Target, a Complex 1 LYR protein domain-containing protein from Basidiomycota (possibly a single domain): MAGNLTRQRALALYKELRQLGRDYPDPAYDFNGRVRRLFEKNRNLTDRDEIEKALRMGEYIKKETLALYSLRKYRHLKRMYPDSMSDP

Starting binder, a 77-residue minibinder: EKILKIAKKIMKLIEKGDTSSPDTMKKALEELEKLYEFLEKEIKKTENEFNKPPLEVLLKIVREEIKDYKEKWKKAN

The predicted pose of the binder on its target:
């Protein structure tokens, strides 16, 4: 049971990271290829502590990538609508 | 966490530059230059293939904002 739930978490996280990679700000950076290699490296892990550590690494990557996307969106909106972004 | 904090700092500095006095613009530019130097040091310290590229993206953004601030500063003076 614990192994099955962990696999479901890993697959869901992988899917989320692939979606984020579509919008990565640096098109020369192969985000999806790096994510694929990371998950392939970790797919044979059987130790629960190592699996959880790998999942936390993936969740960290997700959060950091979302922060970059938010900054890019803010800058884009600011350039398009400079007066409207001055409002609180 | 680190990237989020830096991203929020950049957004705050952009806001200061657009709505503020020449003195506030000067302070915002100084903080952007300090942030640029900080990011350069962090990039050199970082070898993780997932941690380094976000820092490099932030460095490029800070460089662009510094350029924009210098152009605004020249117009204001």
């Amino acid at each position: 049971m614990a192994g099955n739930l962990t696999r479901q978490r890993a697959l869901a996280l992988y899917k989320e990271l692939r979606q984020l990679g579509r919008d990565y700000p640096d098109p020369a950076y192969d985000f999806n290829g790096r994510v694929r290699r990371l998950f392939e490296k970790n797919r044979n892990l059987t130790d629960r502590d190592e699996i959880e550590k790998a999942l936390r690494m993936g969740e960290y990557i997700k959060k950091e990538t979302l922060a970059l996307y938010s900054l890019r969106k803010y800058r884009h909106l600011k350039r398009m609508y400079p007066d409207s972004m001055s409002d609180p | 966490e680190k990237i989020l904090k830096i991203a929020k700092k950049i957004m705050k500095l952009i806001e200061k530059g657009d709505t503020s006095s020449p003195d506030t613009m000067k302070k915002a530019l100084e903080e952007l230059e300090k942030l640029y130097e900080f990011l350069e040091k962090e990039i050199k310290k970082t070898e993780n293939e997932f941690n380094k590229p976000p820092l490099e993206v932030l460095l490029k953004i800070v460089r662009e904002e510094i350029k924009d601030y210098k152009e605004k500063w020249k117009k204001a003076n």

The site was mostly helical. Binder helix 1 lay along the target from E64 to K78, while helix 3 reached target Y29, R34, I61, L68 and R75. All structures and outcomes here came from computational prediction, not from an assay. Each mutant was compared with the parent, the best design up to that point.

## Mutant 1

Carrying I3→V, the complex was predicted to be about as stable as the parent, which was kept. Valine preserved the backbone hydrogen bond to target E64 and the packing against target E64 and L68, so isoleucine's extra carbon seemed dispensable.

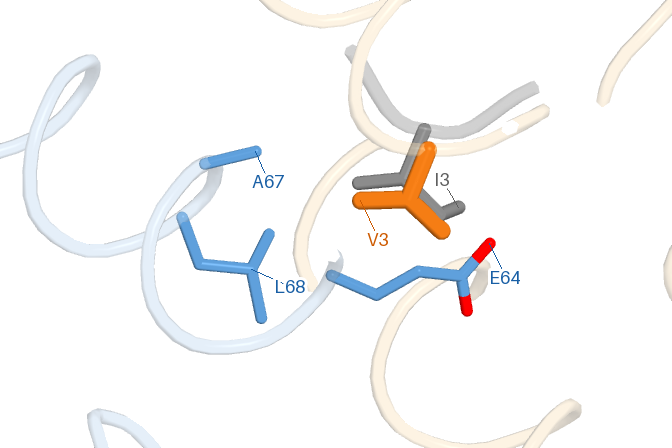
I3→V beside target E64, A67 and L68, with the old side chain gray, the new one orange and target residues blue. In every panel, a dashed line is a polar contact in that particular model; the text goes by what most predictions agree on, which may be fewer bonds.

## Mutant 2

Grafting F50→I/K60→R onto the parent loosened its predicted grip, and the pair was dropped. No reliable pose emerged. In helix 3, F50 had nestled among target R34, V35, L38, M57 and I61, whereas K60 had no stable contact. Losing the ring was the likelier cause, though it was not tested alone.

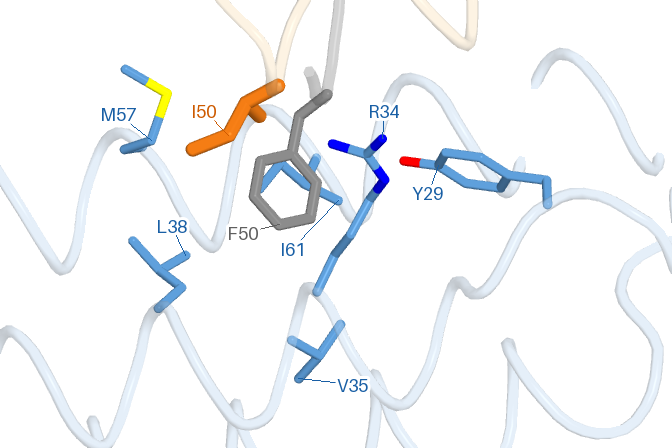
F50→I among target R34, V35, L38, M57 and I61.

## Mutant 3

After P53→N, predicted affinity was higher, and this became the parent. Proline had only rested against target Y29. Asparagine kept that contact, packed against target Y24 and hydrogen-bonded to target Y24 and D26. Its amide, which can both donate and accept hydrogen bonds, apparently suited this polar loop.

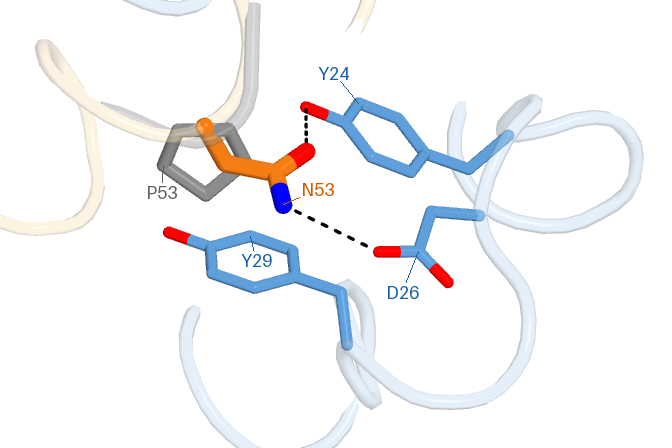
P53→N with target Y24, D26 and Y29.

## Mutant 4

After A7→N/L58→F, the binder was expected to bind far more loosely, and both were discarded. Binder A7 had touched target L71, and binder L58 target L68. Larger side chains may have crowded these leucines, but without a trustworthy pose the cause remained uncertain.

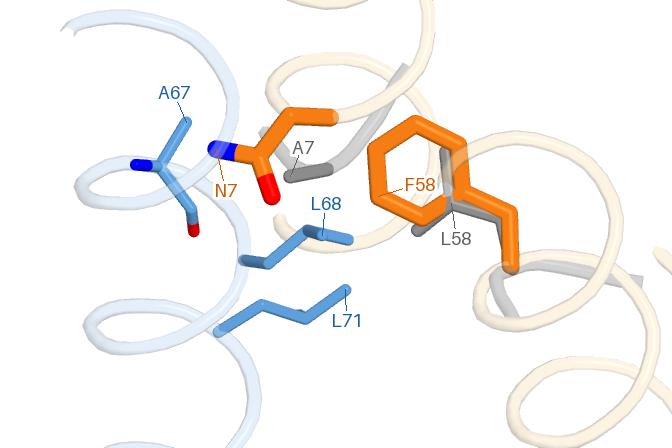
A7→N/L58→F near target A67, L68 and L71.

## Mutant 5

With M11→K, the modelled complex appeared less stable, so the parent stood. Methionine in helix 1 had lain against target S70, L71 and Y74. The mutant could not be placed confidently, plausibly because a charged amine fits poorly on this largely hydrophobic patch.

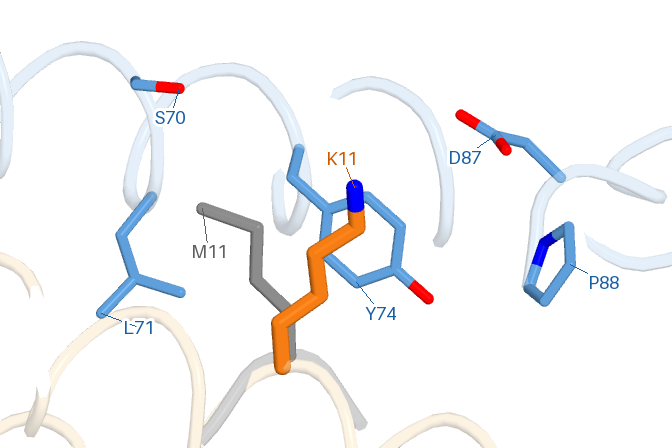
M11→K facing target S70, L71 and Y74.

## Mutant 6

Adding I3→V/L4→T improved the predicted grip, and both were carried forward. V3 made a backbone hydrogen bond to target E64, and position 4 traded packing on target A67 for a threonine hydrogen bond to the same glutamate. Since I3→V had been neutral in an earlier parent, threonine probably mattered more.

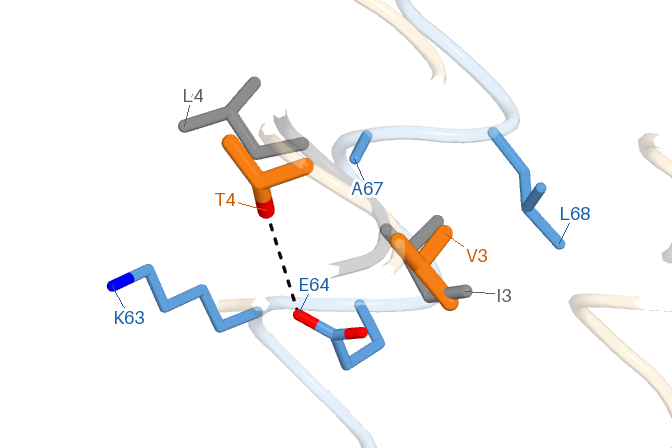
I3→V/L4→T near target E64, A67 and L68.

## Mutant 7

After E1→G, computed affinity rose, giving a new parent. The first residue kept its backbone hydrogen bond to target E64, and the backbones of binder K2 and T4 joined in. Removing a negative charge may have let that glutamate settle against the start of helix 1, where free backbone NH groups attract anions.

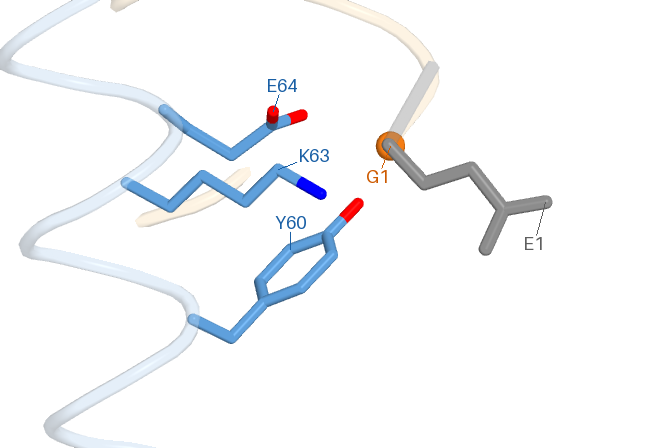
E1→G near target Y60, K63 and E64.

## Mutant 8

After D18→N, the binder was predicted to bind much as before, and D18 stayed. The salt bridge from this helix 1 aspartate to target K78 gave way to glancing contact with target K78 and S86, suggesting that the charge pair contributed little.

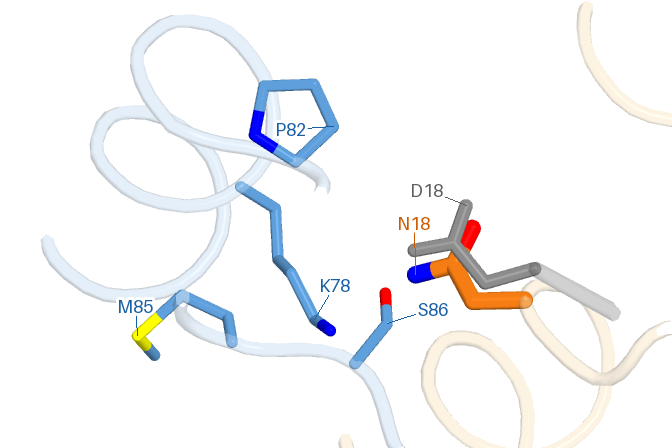
D18→N near target K78 and S86.

## Mutant 9

Carrying A7→Q/I10→V/E15→K/V57→I, the complex looked less stable in the prediction, and the set was dropped. Binder Q7 and V10 still met target L71, and binder I57 added target Y24. Binder E15, however, had hydrogen-bonded to target Y74 and paired with target K78, while lysine only packed on the tyrosine. Charge reversal was a plausible cause, but was not isolated.

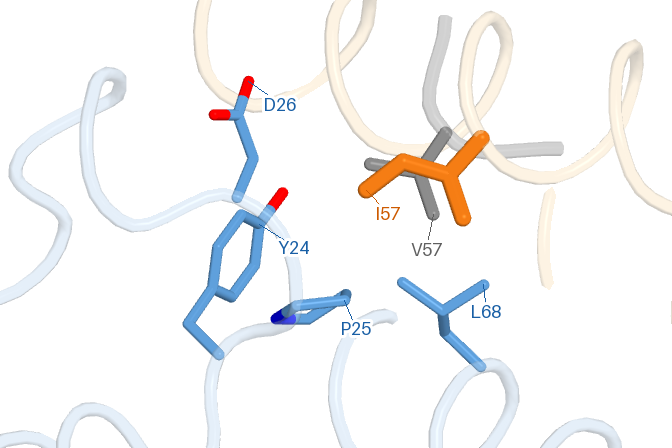
V57→I beside target Y24, P25 and L68.

## Mutant 10

Introducing E49→R/N53→S/L58→M/I61→A greatly loosened the predicted grip, and none was kept. Binder S53 and M58 retained their predecessors' contacts. Binder R49 lost the backbone hydrogen bond to target Y29 and only grazed target R34, a like charge, while binder A61 no longer reached target L71. Either loss could have contributed.

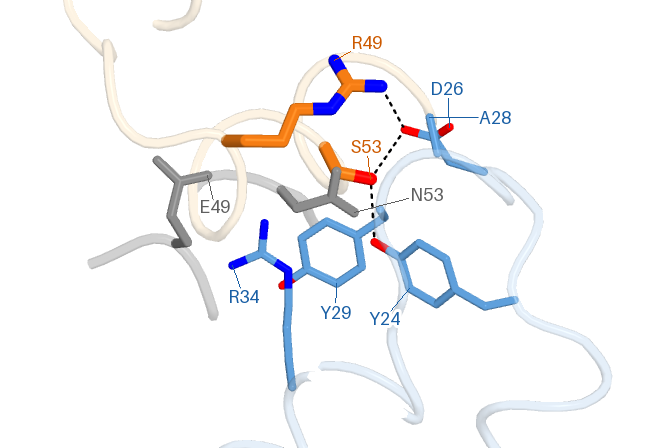
N53→S and E49→R near target Y24, D26, Y29 and R34.

## Mutant 11

After N48→F/N51→I/P54→M/V57→S, predicted affinity was higher, and all four entered the parent. Both asparagines had scarcely reached the target. Now binder F48, in the loop before helix 3, covered target M57, Y60 and I61, and binder I51 met target Y60 and E64. Binder M54 extended proline's contact with target L68 to Y24, E64 and T65, while binder S57 gave up target P25. Burying more nonpolar surface probably helped, though no single mutation could be credited.

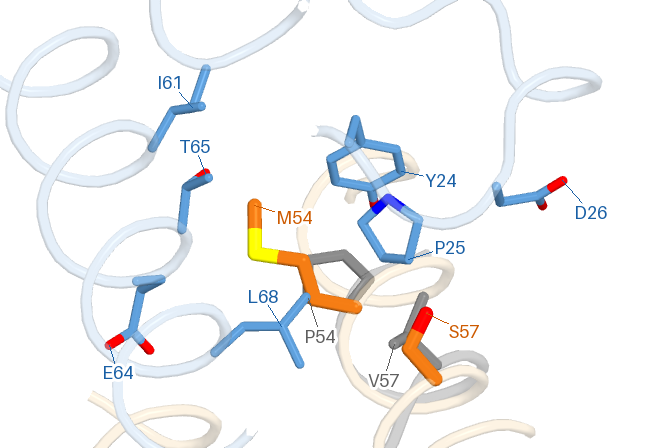
P54→M/V57→S near target Y24, P25, E64, T65 and L68.

## Mutant 12

After N53→K/L58→I, binding was expected to be far weaker, and the parent was retained. There was no dependable pose. Lysine may have been too long for the niche by target Y24 and D26, where asparagine and serine had both hydrogen-bonded. The change in binder position 58, against target L68, could also have played a part.

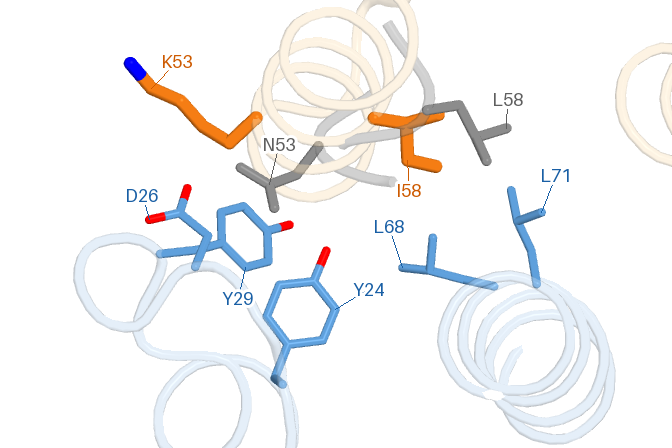
N53→K/L58→I overlaid on the parent's pose, with target Y24, D26, Y29, L68 and L71.

## Mutant 13

With M54→L/S57→Q, the modelled complex was about as stable as the parent, which stayed. Leucine touched the same target residues as methionine, suggesting that either aliphatic shape would serve. Glutamine regained target P25, while a few contacts elsewhere lapsed, including that of binder L58 with target L68.

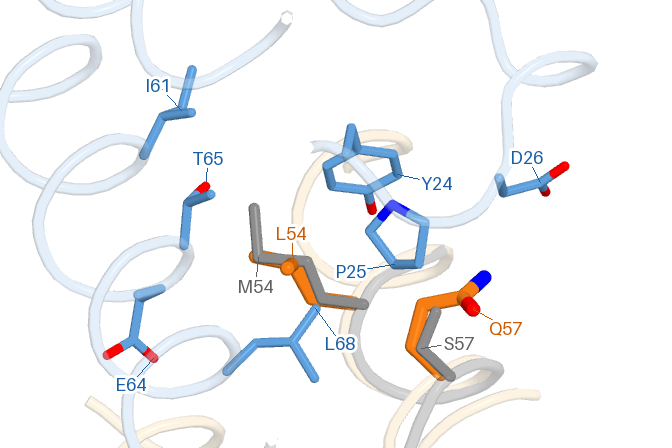
M54→L/S57→Q near target Y24, P25, E64, T65 and L68.

## Mutant 14

Grafting M54→Y onto the parent sharply weakened its predicted grip, so methionine remained. Tyrosine hydrogen-bonded to target T65 and reached target Y29, Y60 and I61, but left target L68. The binder shifted, parting its A7 from target L71 and its I14 from target R75. The rigid ring was probably too bulky to fit without disturbing the rest of the interface.

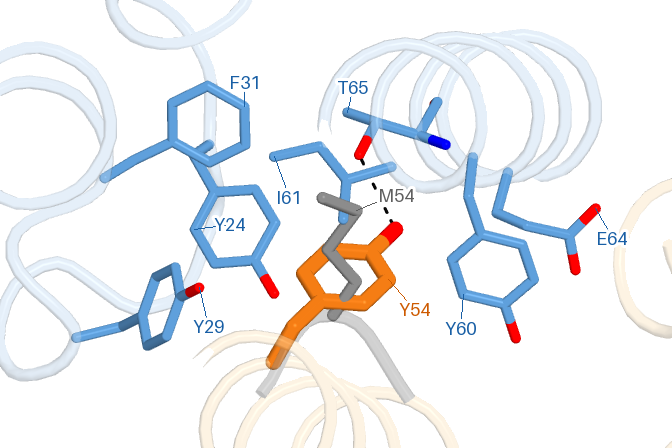
M54→Y near target Y24, Y29, Y60, I61 and T65, with the parent overlaid on the mutant's pose.

## Mutant 15

After L58→V/I61→N, computed affinity was about the same, and neither was adopted. Valine touched target L71 in place of L68. Asparagine kept isoleucine's packing on target L71 and R75 and added a hydrogen bond to the arginine, which may explain why a polar residue was tolerated here.

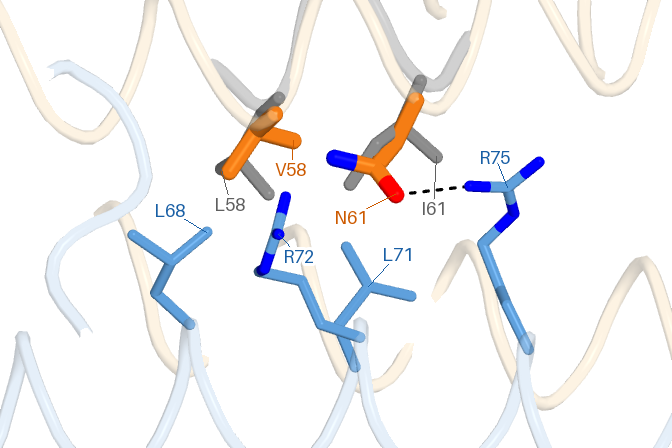
L58→V/I61→N beside target L68, L71 and R75.

## Mutant 16

After A7→S/F50→Y/M54→Q/E64→I, the binder was predicted to bind more loosely, and the set was rejected. Binder S7 still touched target L71. Binder Y50 hydrogen-bonded to the backbone of target R34 but lost packing on target Y29 and V35. Binder Q54 hydrogen-bonded to target T65, and binder I64 gave up the salt bridge to target R75. The new polar contacts apparently did not offset the losses, whose shares could not be separated.

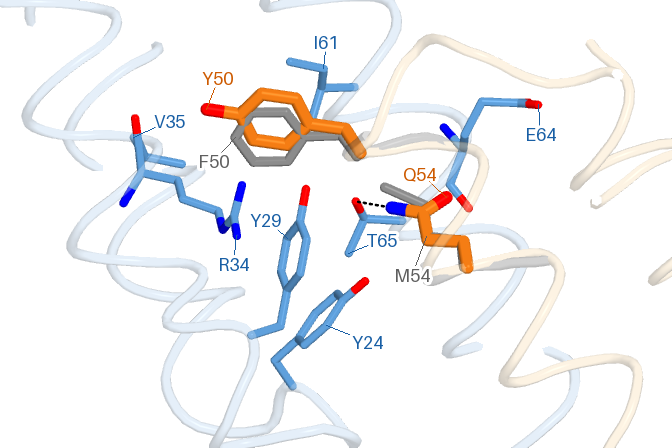
F50→Y and M54→Q near target Y29, R34, V35 and T65.

## What the target wanted

The best design was mutant 11, carrying E1→G/I3→V/L4→T/N48→F/N51→I/P53→N/P54→M/V57→S. It had a confidently modelled interface and was predicted to bind far better than the starting binder.

Final sequence: GKVTKIAKKIMKLIEKGDTSSPDTMKKALEELEKLYEFLEKEIKKTEFEFIKNMLESLLKIVREEIKDYKEKWKKAN

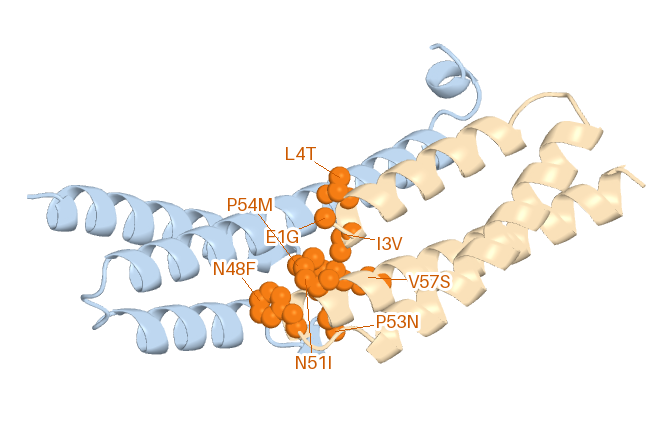
The final complex, with the target pale blue, the binder pale orange and side chains that differ from the start as orange spheres.

The predictions favored a hydrophobic center with well-placed polar anchors. Binder F48, F50 and I51 covered the patch around target V35, Y60 and I61. Binder position 54 suited methionine or leucine against target L68, and binder M11 supplied nonpolar packing on target L71 and Y74. The anchors were binder N53, hydrogen-bonding to target Y24 and D26, and the start of helix 1, where G1, T4 and the nearby backbone engaged target E64. The salt bridge from binder D18 seemed optional.

On the binder, the clearest things to avoid were lysine at 11, tyrosine at 54 and glutamate at 1. With less certainty, because these changes came in groups, the predictions also argued against replacing F50, enlarging A7, putting a ring at 58, cutting I61 to alanine, or placing positive charges at 15, 49 or 53.